Scientist: How does an antibody grip a helical surface where greasy side chains lie among acids and amides? It has to cover the nonpolar parts without stranding the polar ones. The target is a MafI family immunity protein from Xanthomonas.

Target: MSEVNKTFAKVIANFCNFLEFSDAKVVDQDAAVQMMEQLAFELQELPDIERVLLCSDLVSESLNYEGEVADFVKNLPSSLGLNE

Starting Fv: VH: QVQLVQSGAEVKKPGASVKVSCKASGYNFNILTISWVRQAPGQGIEWMGWISAHKGKTNYAQKVQGRVTMTTDRSTSTAYMDLRSLRSDDTAVYYCARNSNLPGGFSLGPTGLPVWGQGTTVTVSS VL: DVVMTQSPLSLPVTLGQPASISCRSSQSLVNSRGINLLNWFQQRPGQSPRRLIYKASNRASGVPDRFSGSGSGTDFTLKISRVEAEDVGFYYCMQNLQLPYTFGGGTKVEIK

In silico complex, binder last:
Amino acid sequence: MSEVNKTFAKVIANFCNFLEFSDAKVVDQDAAVQMMEQLAFELQELPDIERVLLCSDLVSESLNYEGEVADFVKNLPSSLGLNE
Amino acid sequence: QVQLVQSGAEVKKPGASVKVSCKASGYNFNILTISWVRQAPGQGIEWMGWISAHKGKTNYAQKVQGRVTMTTDRSTSTAYMDLRSLRSDDTAVYYCARNSNLPGGFSLGPTGLPVWGQGTTVTVSS
Amino acid sequence: DVVMTQSPLSLPVTLGQPASISCRSSQSLVNSRGINLLNWFQQRPGQSPRRLIYKASNRASGVPDRFSGSGSGTDFTLKISRVEAEDVGFYYCMQNLQLPYTFGGGTKVEIK
Repeated sequence: MSEVNKTFAKVIANFCNFLEFSDAKVVDQDAAVQMMEQLAFELQELPDIERVLLCSDLVSESLNYEGEVADFVKNLPSSLGLNE
Repeated sequence: QVQLVQSGAEVKKPGASVKVSCKASGYNFNILTISWVRQAPGQGIEWMGWISAHKGKTNYAQKVQGRVTMTTDRSTSTAYMDLRSLRSDDTAVYYCARNSNLPGGFSLGPTGLPVWGQGTTVTVSS
Repeated sequence: DVVMTQSPLSLPVTLGQPASISCRSSQSLVNSRGINLLNWFQQRPGQSPRRLIYKASNRASGVPDRFSGSGSGTDFTLKISRVEAEDVGFYYCMQNLQLPYTFGGGTKVEIK
């Protein structure tokens, strides 16, 4: 896997973690939902090859986390509708 | 912020059709899911269905299945609800509302219907 | 379909006093992630509904903190800690756990 692809997976995982796990006092939940919807839409528009590579890199990235955060990152391909 | 502006009031005879529009602004229309609900005079609120602007996927309530068609026009950022074979008990105020709908298993979860249009009164009388 | 039952149907209140509205569902509104998919809406006279509460207890942006939601499973409550004149209108609960989405019959709040 290229270093650029692994970096994109880290960026996506970090931003999704921020949106999913932030307290409502830190991040407004309606805003978080809108951002997550936009992210899912953009990633679903990836060409099939690139989408499969991203999903693989997200699963690998989950190994850098623990507990429910690791589970969340591991399930991001399904949660973002990328497994079509 | 998302704003939803609906078409004006309609008066129809039984057996006719009505097409209500819902123009969205202030957000990317292509990622919206729009629910349609109605409220008969002095009655509660009834959900009719939704349409996703992304892929045009629809889900209709069984009570109106076969009489309703929901569509979108991405070029005008507008959702439409077409109700056919109108009856007097279709008299209601019709609302479009943004569905807060995420794909997959986020704990953010669906947040209901955060934004509503102003409503369109449809009167069906003989 | 999930049946939503509100009580009371009519709720006359004195300005500045608390108000409480109950909503009961015919089945649990908890999804597989443990989230209660119950919402509260306010409909002022002549206006469209406005979301007050989502996921049972989360206050929507711009909703005054005198509004709060509580409950889980099948029993839910909307509370107004100090009723103001602008709170007059109808209040509805709605479940969005499964299709079709269904609403309670409504509660009319009015100042006595």

Colleague: At the outset, the third heavy-chain (HC) loop, CDR-H3, lies against target Val33, Met36 and Phe72, while light-chain (LC) arginines pair with target Glu20 and Asp30. Numbering is sequential along each chain. All structures and binding outcomes here are computational estimates, and none has been measured.

Scientist: What do HC Gly105Phe and Leu108Phe do in CDR-H3?

Colleague: Predicted binding is much stronger, and this variant becomes the parent, the design to beat. Leu108 met target Glu20, Ala32 and Val33. Phe108 loses a backbone hydrogen bond to Glu20 but also reaches Leu19, Gln29 and Met36. Phe105 finds no lasting contact, so the ring at 108 is the likelier contributor, though neither mutation is isolated.

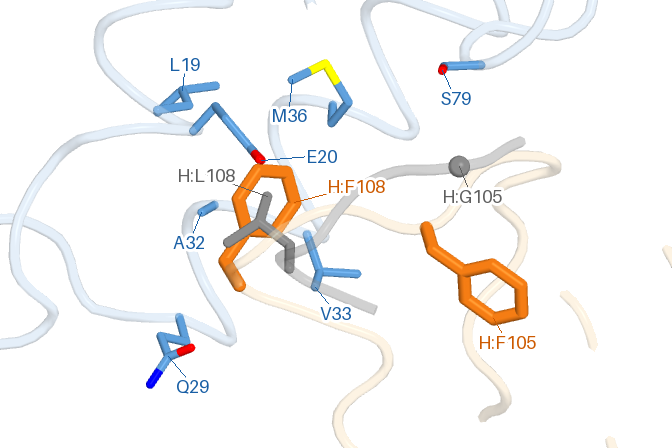
HC Leu108Phe and Gly105Phe near target Leu19, Val33, Met36 and Ser79, with old side chains gray, new ones orange and target residues blue. Here and below, any dashes link polar atoms that lie close in one sampled model; the text follows the consensus of the predictions, so the two can differ.

Scientist: And HC Thr111Leu with LC Asn58Tyr?

Colleague: Predicted binding is essentially unchanged, so the parent stays. HC Leu111 trades threonine's hydrogen bond to target Asp30 for contact with Asp30 and Val33. In CDR-L2, Tyr58 trades a hydrogen bond to target Gln29 for contact with Ala24 and Gln29. Gains and losses may cancel.

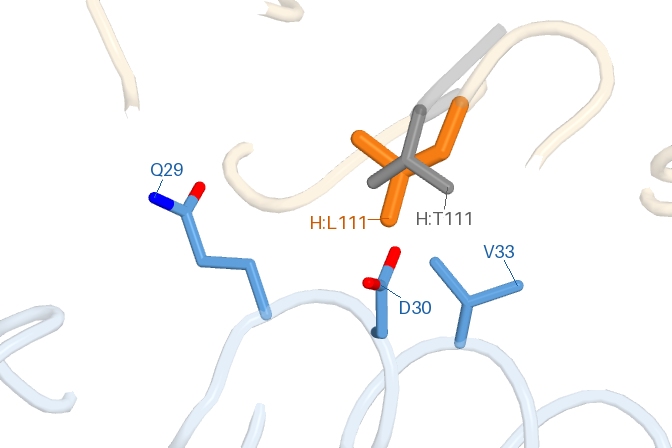
HC Thr111Leu beside target Gln29, Asp30 and Val33.

Scientist: HC Phe106Tyr adds only a hydroxyl. What happens?

Colleague: It badly underperforms in silico. Phe106 rests against target Met36, Phe72 and Ser79; tyrosine keeps Phe72 and meets Glu20 but loses the others. HC Pro103 also leaves target Leu80. The hydroxyl probably fits poorly in this largely nonpolar spot.

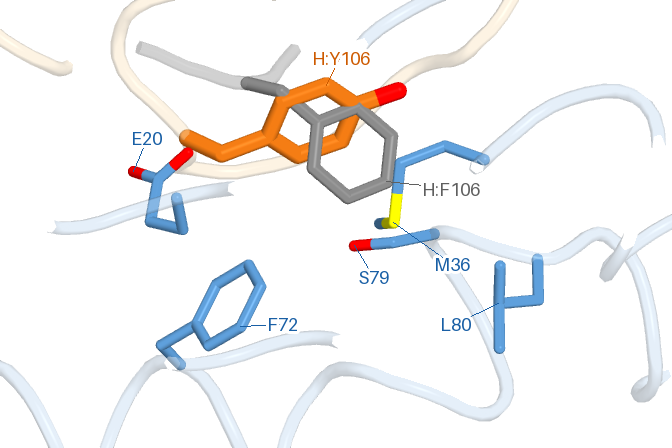
HC Phe106Tyr with target Glu20, Met36, Phe72 and Ser79.

Scientist: How about HC Tyr27Phe, Phe108Trp and Thr111Val together?

Colleague: Predicted binding is much weaker. In CDR-H1, Phe27 lacks the hydroxyl that bonded to the backbone of target Gln34. Val111 touches Val33 but cannot hydrogen-bond to Asp30. Trp108 bonds to Glu20 yet loses Leu19, Gln29 and Ala32, perhaps because it is too bulky. The blame cannot be assigned to any one mutation.

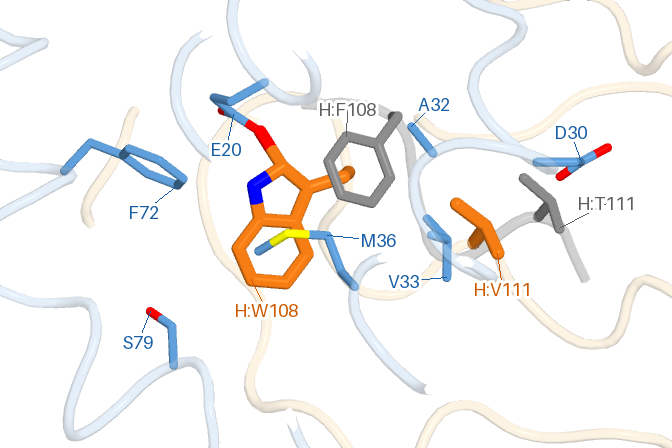
HC Phe108Trp and Thr111Val near target Glu20, Asp30, Val33 and Met36.

Scientist: What about HC Gly104Phe with LC Lys55Ser?

Colleague: That variant underperforms by a wide margin in silico. HC Gly104 made a backbone-to-backbone hydrogen bond with target Ser79. Phe104 instead lies against Met36, Glu37 and Ala40, apparently displacing HC Leu102 from Met36 and Glu37. LC Ser55 also gives up lysine's hydrogen bond to target Gln29, so either mutation could be costly.

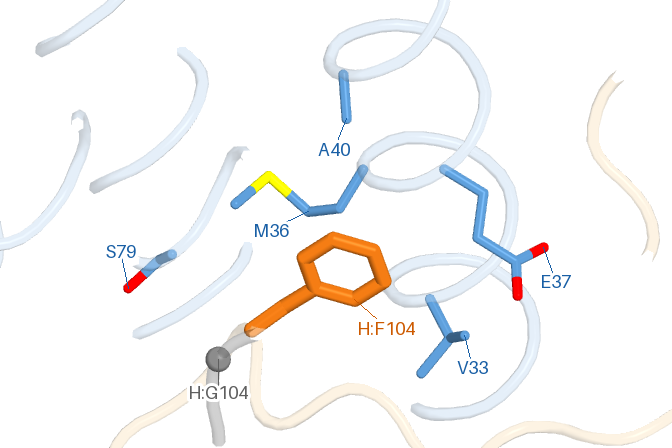
HC Gly104Phe with target Met36, Glu37, Ala40 and Ser79.

Scientist: And HC Asn28His, Asn30Met and Pro114His?

Colleague: Predicted binding comes out far weaker. In CDR-H1, His28 swaps a hydrogen bond to target Gln38 for contact with Phe41, which Met30 touches just as asparagine did. Pro114 only grazed Asp30, and histidine makes no stable contact. HC Thr111 loses its hold on target Gln29 and Asp30, so removing the proline may unsettle CDR-H3.

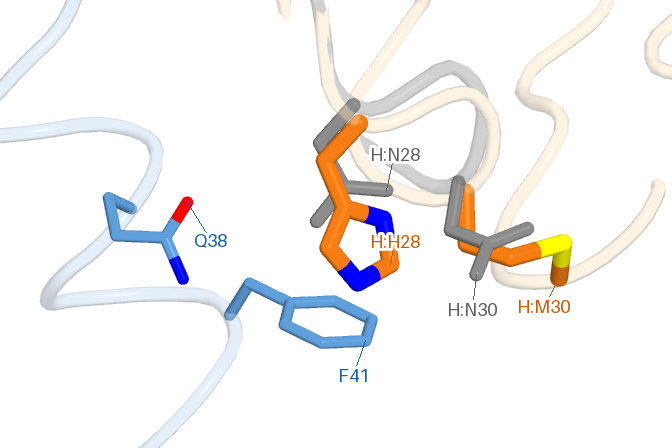
HC Asn28His and Asn30Met near target Gln38 and Phe41.

Scientist: What does HC Thr111Leu do alone?

Colleague: It underperforms the parent in silico. Leucine touches target Gln29, Asp30 and Val33, but the hydrogen bond to Asp30 goes, as do those from HC Asn28 to target Gln38 and HC Asn101 to target Glu37. Since the earlier pair was neutral, LC Tyr58 seems to offset this cost.

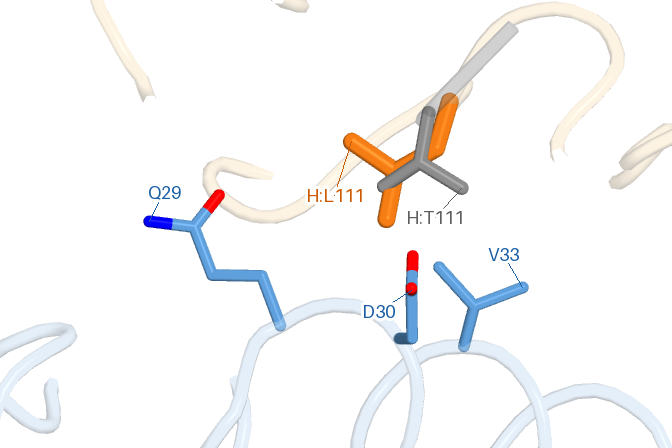
HC Thr111Leu against target Gln29, Asp30 and Val33.

Scientist: What follows from HC Leu102Tyr and Gly109Gln with LC Tyr54Phe?

Colleague: Much weaker predicted binding. HC Leu102 sat against target Met36 and Glu37, whereas tyrosine merely brushes Glu37 and Gln44. HC Gln109 reaches Glu20, and LC Phe54 keeps tyrosine's contact with Gln29. The antibody shifts on the target and the bond from HC Gly104 to Ser79 breaks, suggesting that the loop cannot accommodate the added bulk.

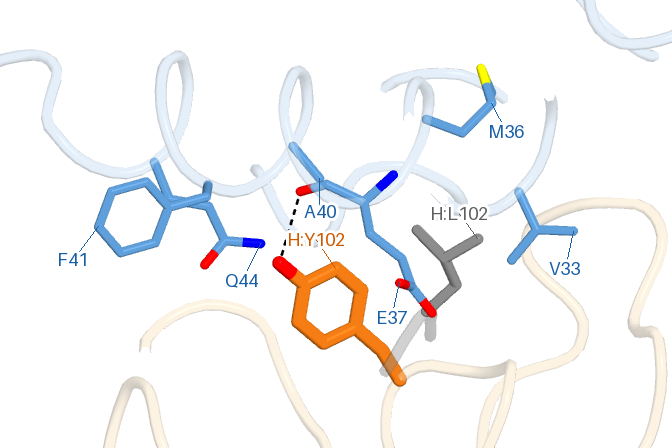
HC Leu102Tyr with target Met36, Glu37 and Gln44.

Scientist: And a smaller residue there, HC Leu102Val?

Colleague: Predicted binding is weaker. Valine keeps target Met36 and Glu37 and adds Val33, so its own contacts don't explain the drop. Elsewhere, HC Gly104 loses its bond to target Ser79 and HC His54 its bond to target Gln44. Leucine's shape may help seat the loop.

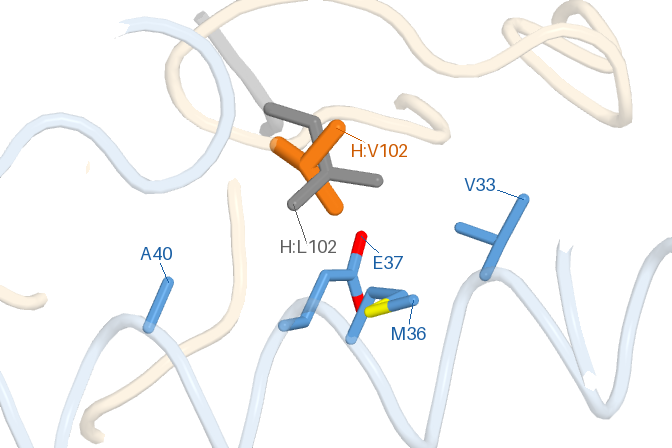
HC Leu102Val with target Val33, Met36 and Glu37.

Scientist: How do HC Pro103Glu, Phe106Leu and Phe108Leu fare?

Colleague: They strongly underperform in silico. Pro103 lay along target Ser79, Leu80 and Gly81, but glutamate only skims Ser79. Leu106 keeps Met36 and Phe72 while losing Ser79, and Leu108 retains just Ala32 and Val33. Each covers less of the target, so all may contribute.

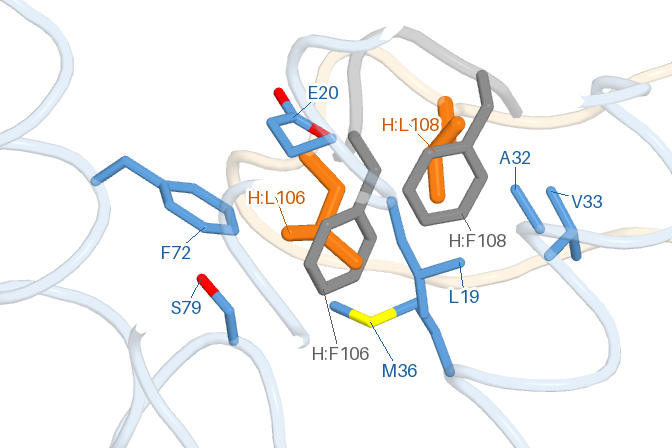
HC Phe108Leu and Phe106Leu near target Ala32, Val33, Met36 and Phe72.

Scientist: What about HC Phe105Pro and Thr111Leu with LC Asn58Tyr?

Colleague: This variant outperforms the parent in silico and replaces it, carrying all three mutations forward. As before, HC Leu111 meets target Asp30 and Val33, and LC Tyr58 meets Ala24 and Gln29, each at the price of a hydrogen bond. That pair was neutral, so HC Pro105 makes the difference in this background. It hardly reaches target Ser79, so contacts don't explain the gain; proline may stiffen the loop in a useful shape.

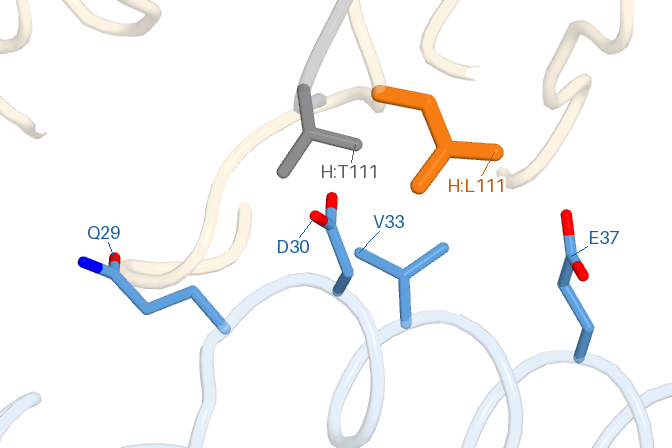
HC Thr111Leu near target Gln29, Asp30, Val33 and Glu37.

Scientist: And HC Gly104Tyr by itself?

Colleague: Predicted binding is weaker than the new parent's. The ring touches target Phe72 and Ser79, but glycine's backbone hydrogen bonding to Ser79 disappears, and HC Pro103 loses Ser79 and Gly81. Both aromatics tried here break that bond, suggesting that close backbone approach needs glycine's small size or flexibility.

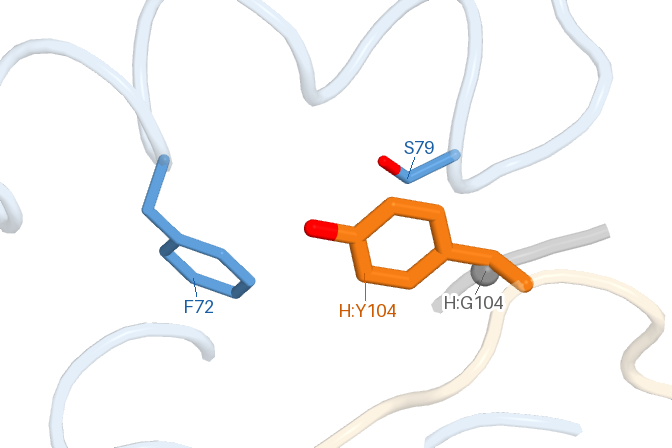
HC Gly104Tyr beside target Phe72 and Ser79.

Scientist: What does LC Tyr54Arg do in the framework?

Colleague: Predicted binding is stronger, making this the parent. Tyrosine simply leaned on target Gln29. Arginine hydrogen-bonds to that residue's backbone and forms a salt bridge with Asp30, while LC Tyr58 gains hydrogen bonds to target Asp28 and the Gln29 backbone. A long, positive side chain plausibly suits this acidic edge.

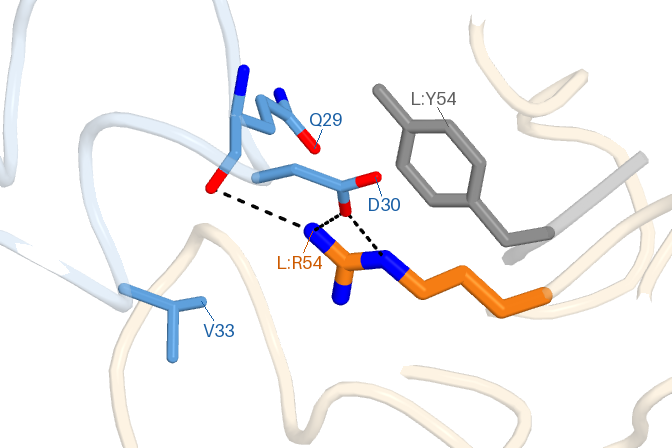
LC Tyr54Arg with target Gln29, Asp30 and Val33.

Scientist: How about HC Pro103Glu and Phe108Ser with LC Arg33Lys?

Colleague: In silico, that underperforms heavily. In CDR-L1, Lys33 preserves the salt bridge to target Glu20. But HC Glu103 only grazes the stretch around Ser79, and HC Ser108 scarcely reaches Leu19, Ala32 or Val33 and loses Met36. Lost nonpolar coverage is the likely cause, though its sources aren't separated.

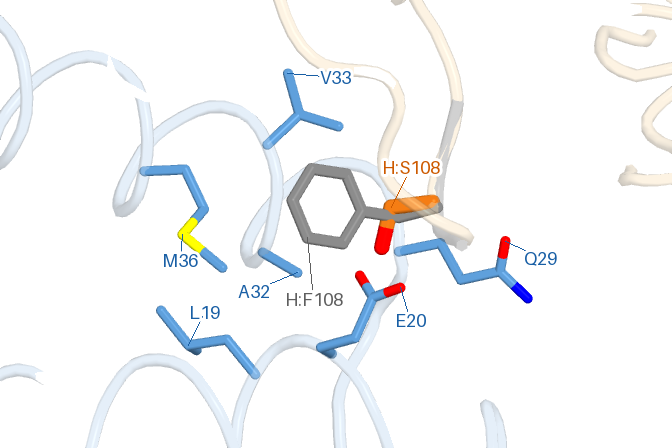
HC Phe108Ser with target Leu19, Ala32, Val33 and Met36.

Scientist: And HC Pro105Gly and Leu111Thr with LC Arg54Tyr?

Colleague: Predicted binding becomes much weaker with these starting residues restored. HC Thr111 regains its hydrogen bond to target Asp30 but leaves Val33, and LC Tyr54 forfeits the salt bridge to Asp30. HC Gly105 makes only glancing contacts, while neighbouring Gly104 loses its bond to target Ser79, consistent with a looser loop.

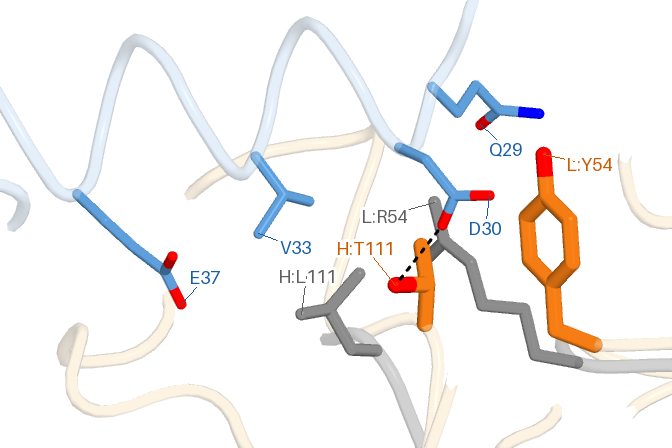
HC Leu111Thr and LC Arg54Tyr near target Gln29, Asp30 and Val33.

Scientist: Which design comes out best overall?

Colleague: The parent carrying HC Gly105Pro, Leu108Phe and Thr111Leu with LC Tyr54Arg and Asn58Tyr. Its predicted binding is far stronger than the starting design's, and its interface is modelled with confidence.

Final Fv: VH: QVQLVQSGAEVKKPGASVKVSCKASGYNFNILTISWVRQAPGQGIEWMGWISAHKGKTNYAQKVQGRVTMTTDRSTSTAYMDLRSLRSDDTAVYYCARNSNLPGPFSFGPLGLPVWGQGTTVTVSS VL: DVVMTQSPLSLPVTLGQPASISCRSSQSLVNSRGINLLNWFQQRPGQSPRRLIRKASYRASGVPDRFSGSGSGTDFTLKISRVEAEDVGFYYCMQNLQLPYTFGGGTKVEIK

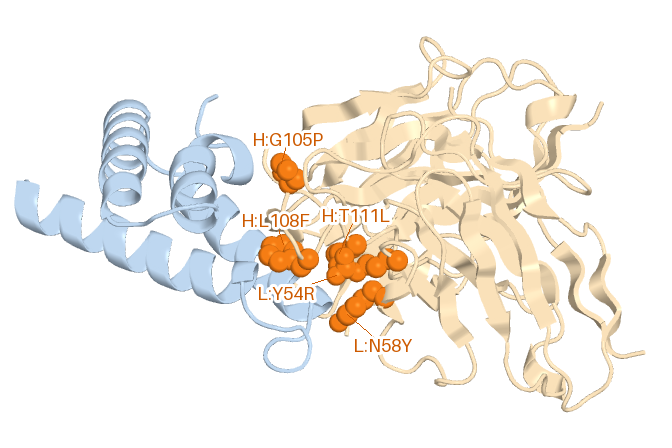
The whole final complex, with the target pale blue, the binder pale orange and side chains that differ from the start as orange spheres.

Scientist: So what does this target want from a binder?

Colleague: The predictions favor a closely fitted nonpolar CDR-H3. HC Phe108 covers target Leu19, Ala32, Val33 and Met36, HC Phe106 meets Met36 and Phe72, and HC Leu102 lies on Met36 and Glu37. HC Pro103 and Gly104 follow the target around Ser79, with proline preferred beside them at 105. HC Leu111 is supported only in combination with LC Tyr58.

Around that core, the favored design supplies positive charges and hydrogen-bond donors: LC Arg51 and Arg54 for target Asp30, LC Arg33 and HC Ser107 for Glu20, HC Arg98 and Tyr27 for Glu37, and LC Lys55 and Tyr58 for Gln29. HC Ile31 and His54 cover target Phe41.

In the HC, the predictions argue against a hydroxyl on the ring at 106, an aromatic at 104 and valine at 102. Less directly, they disfavor tyrosine at 102, glutamate at 103, and a smaller or larger residue at 108. Extra contact rarely seems to pay when it disturbs the loop's fit.